# Shaping a minibinder against GDP-mannose pyrophosphatase

The surface that this binder covers on GDP-mannose pyrophosphatase consists of a helix and its neighboring loops, where nonpolar side chains lie among charged, mostly acidic ones. The 72-residue minibinder meets it with its first two helices. All structures and binding effects described here are computed and would need testing by experiment.

Target sequence: MEFEEKTISRKEIYQGPIFKLVQDQVELPEGKGTAQRDLIFHNGAVCVLAVTAEDKIVLVKQYRKAIEAVSYEIPAGKLELGENADPMAAALRELEEEVAYTAKLELLYDFYSAIGFCNEKLKLYLASDLVKVENPRPQDDDETLEVLEVSLEEAKNLIQSGHICDAKTIMAIQYWELQKK

Starting binder sequence: NEYLRRRAFRFARFLLRRAQANGGEPTDPDAEAFAVLLRQLRERGVEPDDEFREVIAQYSVYYRAYLERKAQ

Computed backbone of the complex, before any changes:
């Protein structure tokens, strides 16, 4: 592999329900010696740009502890056990649980969210032909969110004001805008 | 742990509903996801509760029929 940094040793620092933190000692390419890499391994996530028949998108409003603030985001959730084998099913599950819709899904993007130190990979789906789910399953006990539907102009205003500050959500809104032009 | 079990249970139940809506016929990706889910529960030491075991049992009926069809 070009520019490969071969693992000399790996020390596991932390293993939680969401991620694993390791410290690798690596051999640098071209005889440049060794280095330490602090790495987070994550099971990945799915997210959904859900466009309604009224030409609005579905957002969720929730508190994000990592930034200690409220964020407006497209529906998203980390992949659970088994879901890497069927990430589209995972995206449908997440859409139903968070915003009470089912839909037709199309994969738009498959990308890393913080590639410099974390292998979290996001799959962004476009959801169309939204159908309301009657009697959806409740969210996890530790998840509190509010659902809203916004026009493209409202979404752009939320970006400008900083209420939307999330990369996957900005990317989805920019994609949506491009498709309308 | 309890978090992993609850999340895995929600996905297993979702897969069961999809198979039921499709006449007891799991899709190839869903069947693979069920097999991976069971393997990962074992690998992570996550013990299903009674409700989770019931979902697994119900899906396993569809999963066995699926495997028999694929073997033809």
């Amino acid at each position: 592999m070009e520019f490969e940094e071969k693992t000399i040793s790996r020390k596991e620092i932390y293993q939680g329900p969401i991620f694993k933190l390791v410290q690798d000692q690596v051999e640098l390419p071209e005889g440049k010696g060794t280095a330490q890499r602090d790495l987070i391994f994550h099971n990945g996530a799915v997210c959904v740009l859900a466009v309604t028949a009224e030409d609005k998108i579905v957002l969720v409003k929730q508190y994000r502890k990592a930034i200690e603030a409220v964020s407006y985001e497209i529906p998203a959730g980390k992949l659970e056990l088994g879901e890497n084998a069927d990430p589209m099913a995972a995206a449908l599950r997440e859409l139903e649980e968070e915003v009470a819709y089912t839909a037709k899904l199309e994969l738009l993007y498959d990308f890393y969210s913080a590639i410099g130190f974390c292998n979290e990979k996001l799959k962004l789906y476009l959801a169309s032909d939204l159908v309301k789910v009657e009697n959806p399953r409740p969210q996890d006990d530790d998840e509190t969110l509010e659902v809203l539907e916004v026009s493209l102009e409202e979404a752009k205003n939320l970006i400008q004001s900083g209420h939307i500050c999330d990369a996957k959500t900005i990317m989805a809104i920019q994609y949506w805008e491009l498709q309308k032009k | 742990n309890e978090y992993l079990r609850r999340r895995a249970f929600r996905f297993a139940r979702f897969l069961l509903r999809r198979a039921q809506a499709n006449g007891g016929e799991p899709t190839d990706p869903d069947a693979e996801a069920f097999a991976v889910l069971l393997r990962q529960l074992r690998e992570r030491g996550v013990e299903p509760d009674d409700e989770f075991r019931e979902v697994i049992a119900q899906y396993s009926v569809y999963y066995r029929a699926y495997l028999e069809r694929k073997a033809q």

Each trial makes one or more mutations in the best binder so far, called the reference, and is judged against it.

## 1. What happens on changing Asp30 to Ser?

The mutation is expected to enhance affinity greatly. In binder helix 2, Asp30 makes a backbone hydrogen bond to target Asp86 but also brings negative charge close to it. Serine keeps that bond and adds another to the same residue, so the gain probably comes from trading repulsion for a polar contact. Ser30 is carried forward.

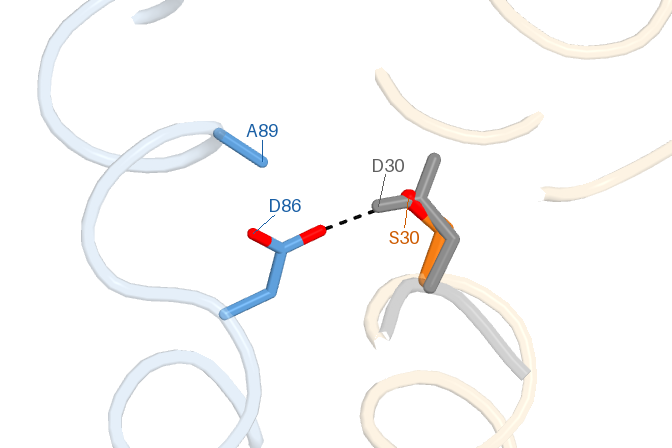
Asp30 to Ser near target Asp86 and Ala89, with the old side chain gray, the new one orange and target residues blue. Throughout, dashed lines are the polar contacts of just the one model drawn; the discussion ignores those that don't recur across predictions.

## 2. How does Pro29 to Gly fare?

It comes out behind in the prediction. Pro29, in binder helix 2, rests against target Asp86, whereas glycine only grazes Ala85 and Asp86. The binder's Ser30 also loses its added hydrogen bond. Removing the rigid proline ring may both reduce packing and loosen this stretch of backbone, and the reference stays as it is.

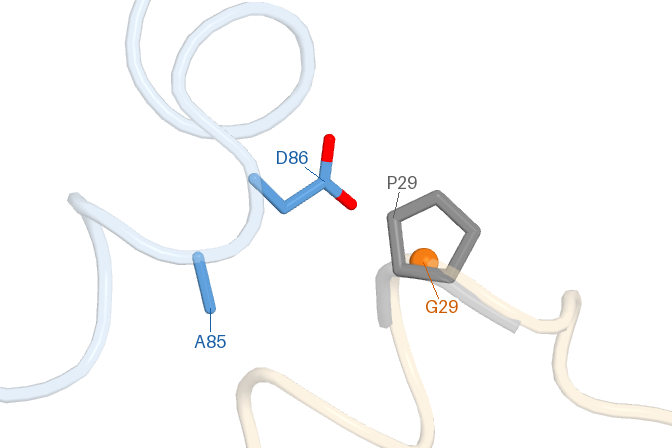
Pro29 to Gly beside target Ala85 and Asp86.

## 3. What follows from Tyr3 to Asp, Arg10 to Tyr, Arg17 to Asn and Val36 to Thr?

The set is predicted to be very damaging and is dropped. In binder helix 1, position 3 loses its contact with target Lys78. Tyr10 lies against target Pro138 in place of a salt bridge to Glu97, and Asn17 gives up the bridge to target Glu96. In helix 2, Thr36 still meets target Gly82. Lost charge pairing is a plausible cause, though no mutation is tested alone.

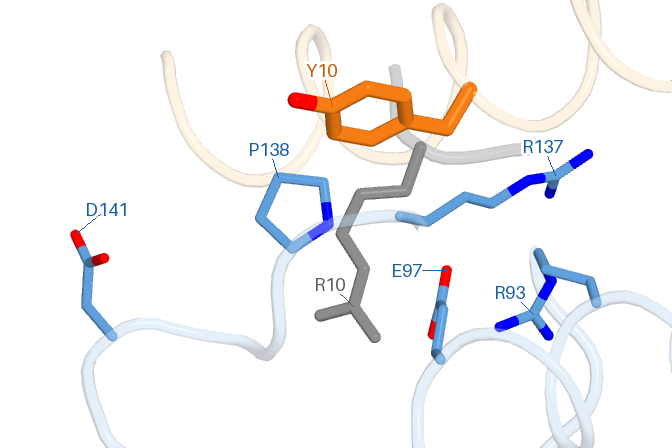
Arg10 to Tyr among target Arg93, Glu97, Arg137, Pro138 and Asp141.

## 4. What do Tyr3 to Phe, Phe14 to Ala, Gln40 to Tyr and Leu41 to Val do?

Together they are expected to reduce affinity, so none is kept. The binder shifts on the target. In its first helix, Phe3 leaves target Lys78, and Ala14 reaches target Ala89 and Leu92 but no longer Arg93. In its second, Tyr40 stays on target Leu81 without glutamine's hydrogen bond to the Gly82 backbone, and Val41 loses a faint contact with Leu81. New packing by binder Arg7 and Arg10 apparently fails to compensate.

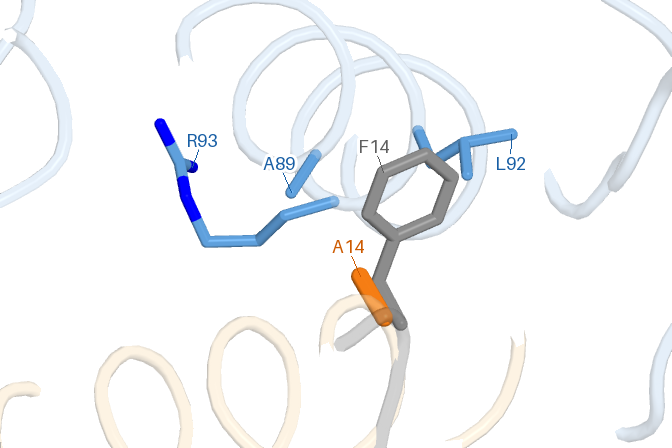
Phe14 to Ala near target Ala89, Leu92 and Arg93, with the old binder laid onto the new pose.

## 5. What comes of Leu4 to Val, Arg6 to Tyr, Phe11 to Lys and Gln40 to Lys?

This variant falls far behind in the prediction and is discarded. It cannot be placed reliably on the target, so only the old contacts offer clues. Binder Phe11 lies among target Gly82, Glu83, Ala89 and Arg93, Arg6 pairs with target Asp140, and Gln40 meets target Leu81 and Gly82, while Leu4 has no stable partner. Putting lysine into the ring's place near Arg93 could be costly, but the other mutations may contribute.

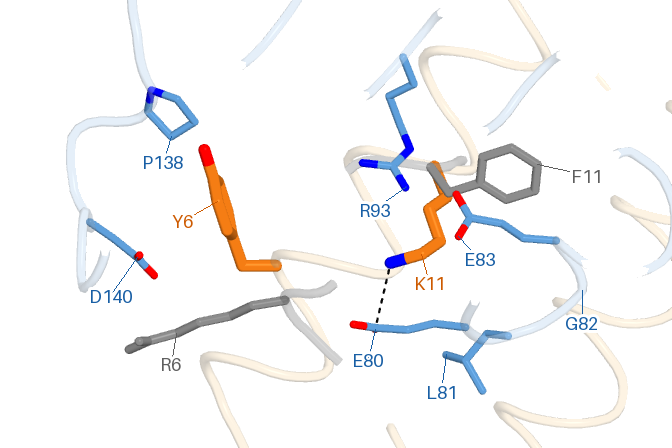
Phe11 to Lys and Arg6 to Tyr, with target residues including Gly82, Glu83, Arg93 and Asp140.

## 6. What is the effect of Ala8 to Gly?

The mutation is predicted to be advantageous. Ala8 in binder helix 1 presses on target Leu81, which glycine hardly reaches. Binder Leu41 now settles against Leu81, and Arg7 exchanges salt bridges with target Glu80 and Glu143 for one with Glu83 and a hydrogen bond to the Lys78 backbone. Removing the methyl group may let this target loop fit more closely. Gly8 joins the reference.

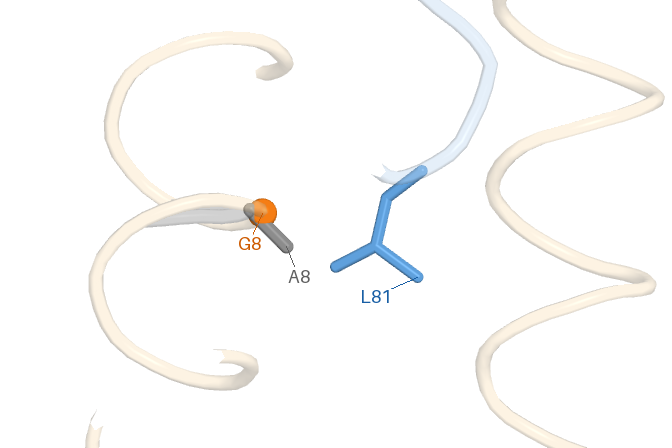
Ala8 to Gly next to target Leu81.

## 7. How do Phe14 to Ile, Ala19 to Val, Pro29 to Ala and Val46 to Ile perform?

They come out ahead in the prediction, and all four are carried forward. Ile14 in binder helix 1 keeps the contacts with target Ala89, Leu92 and Arg93, and Ala29 still rests on target Asp86. Val19 has no lasting target contact, and Ile46, in a binder loop, just brushes target Leu81.

Nearby, binder Phe11 moves from target Arg93 to Ala90, Arg7 and Arg10 come to lie against Arg93, and Ser30 loses its backbone bond to target Asp86. Repacking along the target helix may explain the gain, which cannot be assigned to one mutation.

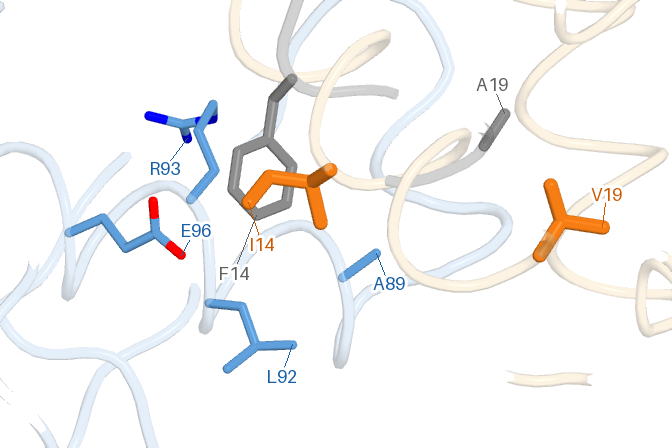
Phe14 to Ile and Ala19 to Val, with target Ala89, Leu92, Arg93 and Glu96.

## 8. What changes with Arg7 to Lys?

Lysine is predicted to be tolerated, with no clear gain, so Arg7 stays. From binder helix 1, the arginine bonds to the backbone of target Lys78, pairs with Glu83 and lies against Glu80 and Arg93. Lysine retains only the Arg93 contact, while binder Arg10 gains one with target Arg137. The contacts do not readily explain why these losses cost so little.

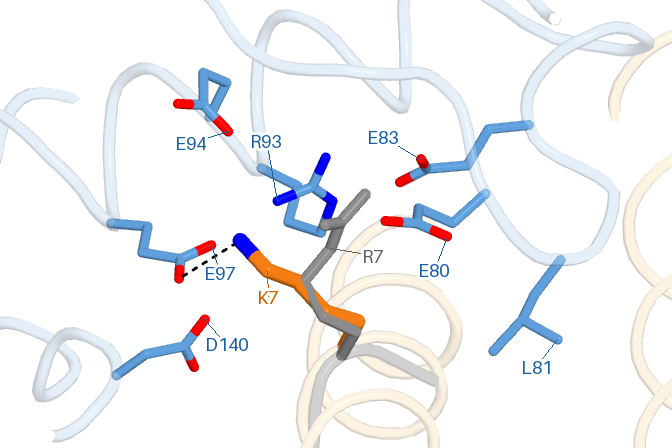
Arg7 to Lys, with target residues including Glu80, Glu83 and Arg93.

## 9. Where do Leu4 to Tyr, Arg7 to Asp, Phe11 to Leu and Leu37 to Tyr lead?

They are expected to reduce affinity sharply and are not retained. No dependable bound arrangement emerges. In the reference, binder Leu4 and Leu37 both touch target Leu81, so tyrosines might crowd it. Asp7 reverses a charge that pairs with target Glu83, and Leu11 removes the ring lying on target Gly82, Glu83, Ala89 and Ala90. Any of these could contribute.

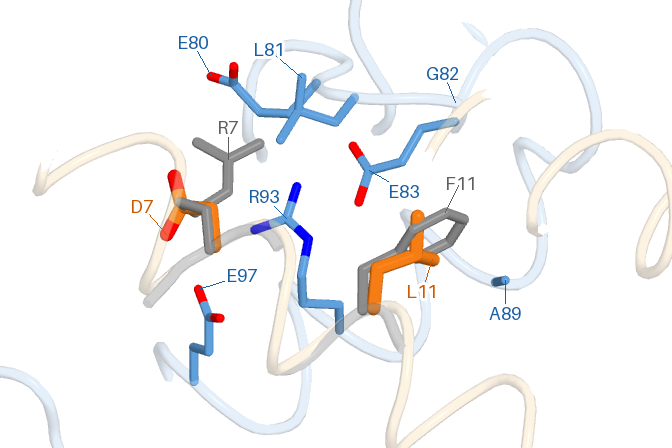
Arg7 to Asp and Phe11 to Leu, with target residues including Glu80, Glu83, Ala89 and Arg93.

## 10. How does Ile14 to Val compare?

It comes out about level in the prediction. Valine is one carbon smaller but covers the same target residues, Ala89, Leu92 and Arg93. A branched nonpolar side chain of either size seems sufficient for this patch of the target helix. The reference keeps Ile14.

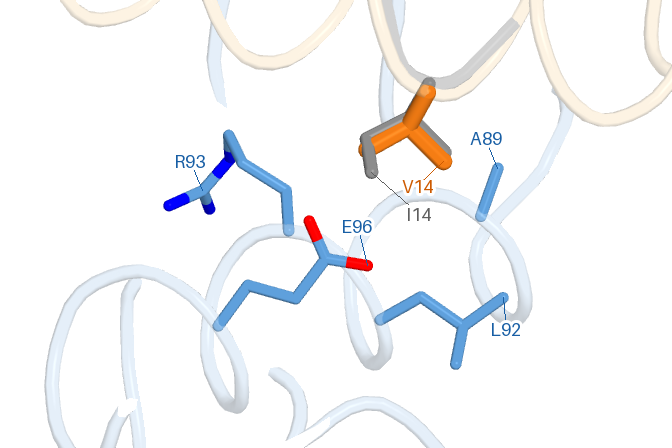
Ile14 to Val facing target Ala89, Leu92, Arg93 and Glu96.

## 11. What results from Phe9 to Tyr, Ile14 to Phe, Ala29 to Gly and Arg64 to Glu?

The combination is predicted to be strongly damaging and is set aside. Binder positions 9, in helix 1, and 64, in helix 3, have no stable target contact before or after. Phe14 keeps isoleucine's partners and adds target Glu96, while Gly29 slackens the contact with target Asp86. The glycine echoes trial 2, but the larger ring or effects within the binder's own fold could also matter.

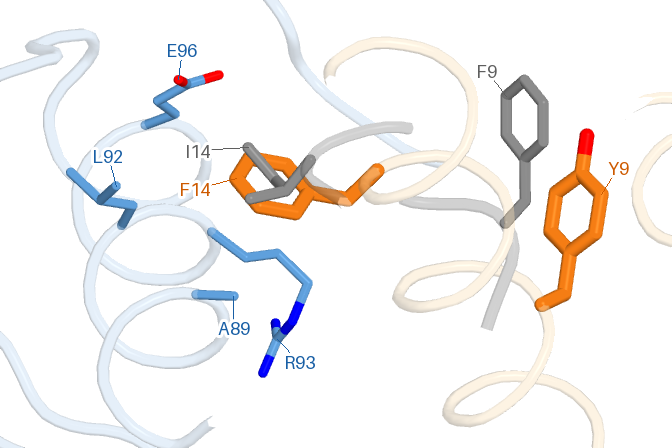
Ile14 to Phe and Phe9 to Tyr, with target Ala89, Leu92, Arg93 and Glu96.

## 12. What does Leu37 to Phe do?

It is expected to reduce affinity, so Leu37 remains. Either side chain reaches target Leu81 from binder helix 2. With phenylalanine, however, binder Leu4 loses Leu81 and Phe11 loses target Gly82. The bulkier, flat ring seems to hold its own contact at its neighbors' expense.

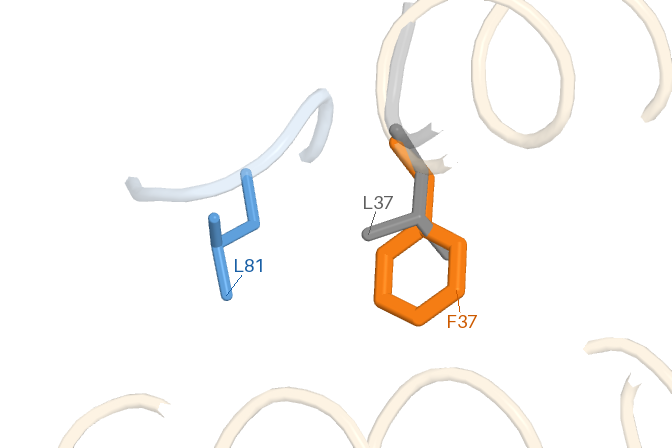
Leu37 to Phe beside target Leu81.

## 13. How does the design respond to Arg7 to His?

Predicted affinity is essentially unchanged, and the reference keeps Arg7. Histidine lies against target Glu80, Glu83 and Arg93, with a hydrogen bond to Glu83 replacing the salt bridge. It loses the bond to the backbone of target Lys78 but avoids placing like charge near Lys78 and Arg93. A full positive charge therefore appears unnecessary here.

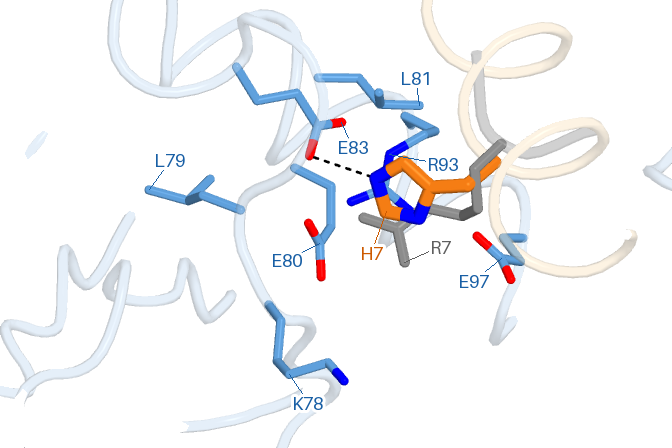
Arg7 to His, with target residues including Lys78, Glu80, Glu83 and Arg93.

## 14. And what about Arg7 to Glu?

Glutamate comes out behind in the prediction and is not adopted. It forms a salt bridge with target Arg93, but sits near Glu97 and gives up arginine's contacts with Lys78, Glu80 and Glu83. Binder Arg44 also loses its bridge to target Glu80. Since lysine and histidine are tolerated, negative charge in these largely acidic surroundings is the likely difficulty.

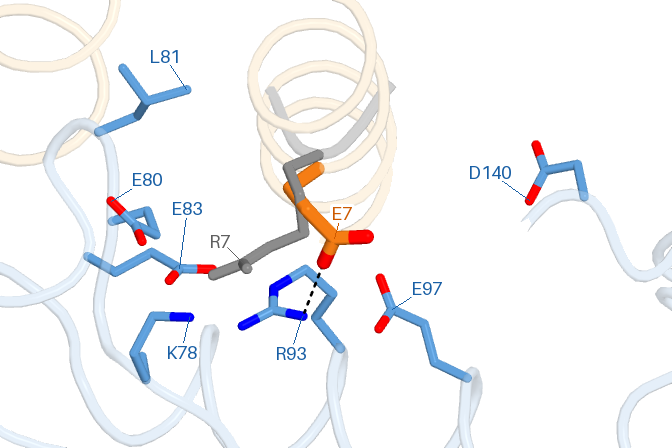
Arg7 to Glu, with target residues including Glu80, Glu83, Arg93 and Glu97.

## 15. What happens with Arg10 to Val, Phe11 to Tyr, Leu37 to Tyr and Ile46 to Asn?

A large loss of affinity is predicted, and the reference stands. Binder Val10 still touches target Arg93 but cannot pair with Glu97. Tyr11 gains a hydrogen bond to the backbone of target Asp86 and leaves Gly82. Tyr37 stays on target Leu81, while Asn46 and Leu4 lose touch with it. The missing Arg10 bridge and the ring at position 37 are plausible causes, resembling trials 3 and 12, and new salt bridges from binder Arg7 do not rescue the design.

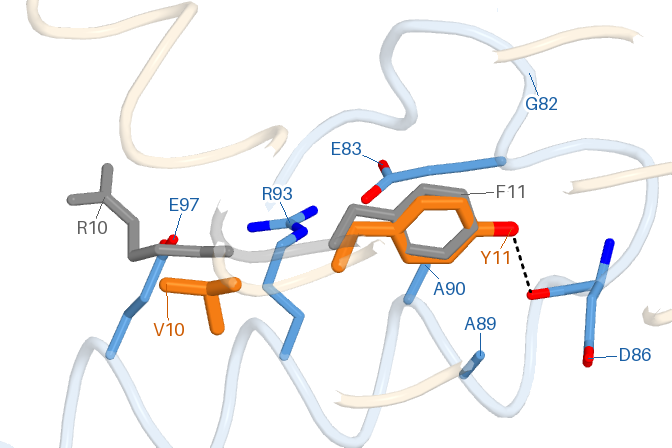
Phe11 to Tyr and Arg10 to Val, with target residues including Gly82, Asp86, Arg93 and Glu97.

## 16. How does Gly8 to Met turn out?

The mutation is predicted to be damaging, so Gly8 stays. Methionine makes fuller contact with target Leu81, but binder Leu4 and Leu37 both lose theirs. With alanine and methionine each trailing glycine, position 8 seems most useful as open space that lets other side chains reach Leu81.

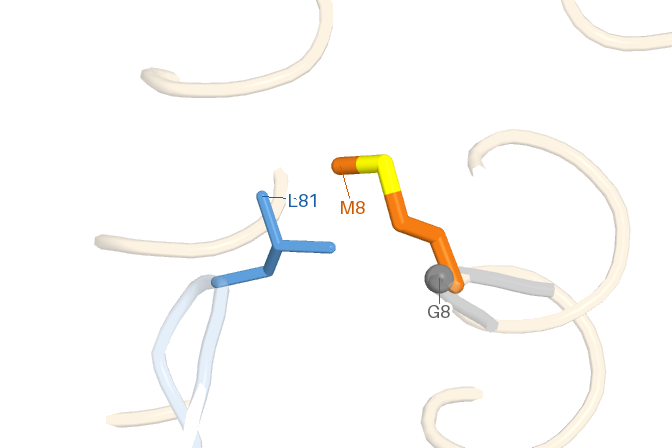
Gly8 to Met next to target Leu81.

## 17. What is the outcome of Ala33 to Val?

Valine comes out far behind in the prediction and is not kept. Ala33 in binder helix 2 lightly touches target Leu81, Gly82, Ala85 and Asp86. Valine presses on Ala85 and Asp86, while binder Leu4, Arg7 and Phe11 lose contacts with target Leu81, Glu83 and Gly82, respectively. Its extra bulk probably acts as a wedge where the two proteins approach closely.

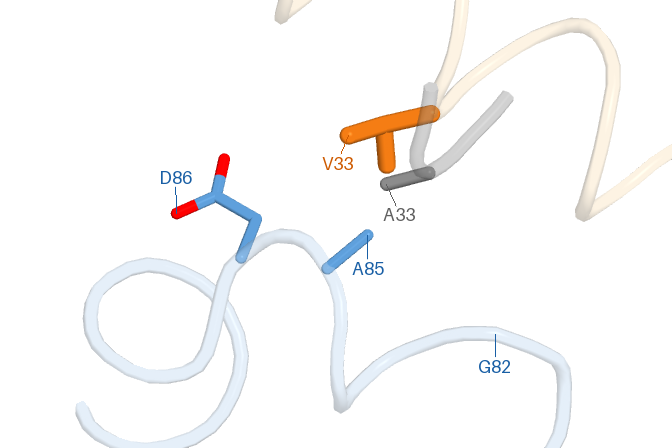
Ala33 to Val near target Gly82, Ala85 and Asp86.

## 18. What do Arg6 to Glu, Phe9 to Tyr, Ser30 to Asp and Val36 to Ser bring?

They are expected to reduce affinity greatly, leaving the reference unchanged. The binder's position becomes too uncertain to read new contacts. Glu6 reverses a charge paired with target Asp141, Asp30 returns an acid to the position beside target Asp86, and Ser36 replaces a nonpolar group resting on target Gly82. Binder Phe9 has no steady contact to lose. Charge repulsion is a reasonable, though unisolated, explanation.

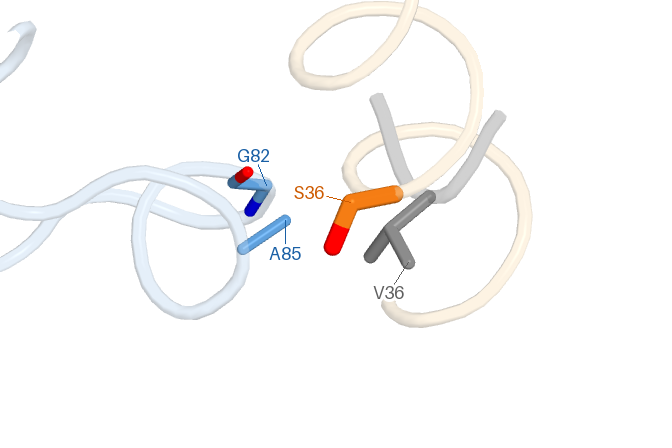
Val36 to Ser near target Gly82 and Ala85.

## Which design leads overall?

The design from trial 7 is the best, far ahead of the start in the prediction and with a confidently modelled interface. It carries Ala8 to Gly, Phe14 to Ile, Ala19 to Val, Pro29 to Ala, Asp30 to Ser and Val46 to Ile.

Final binder sequence: NEYLRRRGFRFARILLRRVQANGGEPTDASAEAFAVLLRQLRERGIEPDDEFREVIAQYSVYYRAYLERKAQ

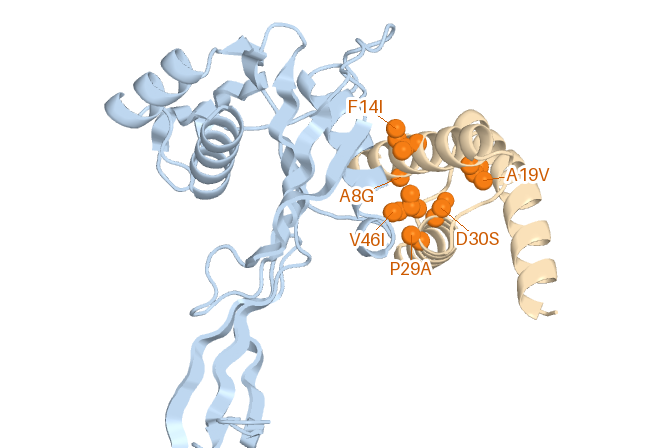
The final complex, with the target pale blue, the binder pale orange and side chains that differ from the start as orange spheres.

## What does this target want from a binder?

The predictions favor a closely fitted nonpolar center. Binder Leu4 and Leu37, with Gln40 and Arg44, surround target Leu81. Binder Phe11 spans the target's loop and helix, Val36 covers target Gly82, and isoleucine or valine at position 14 suits target Ala89, Leu92 and Arg93. Small residues appear to make that fit possible: glycine at 8, alanine at 33, and serine in preference to aspartate at 30.

Around this center, the favored design pairs binder Arg6, Arg10, Arg17 and Arg44 with target Asp141, Glu97, Glu96 and Glu80, respectively, although none of these arginines is tested alone. Binder position 7 accepts arginine, lysine or histidine.

The predictions argue against acids at binder positions 7 and 30, glycine at 29, and extra bulk at 8, 33 or 37, where a larger side chain can touch the target while costing its neighbors their contacts.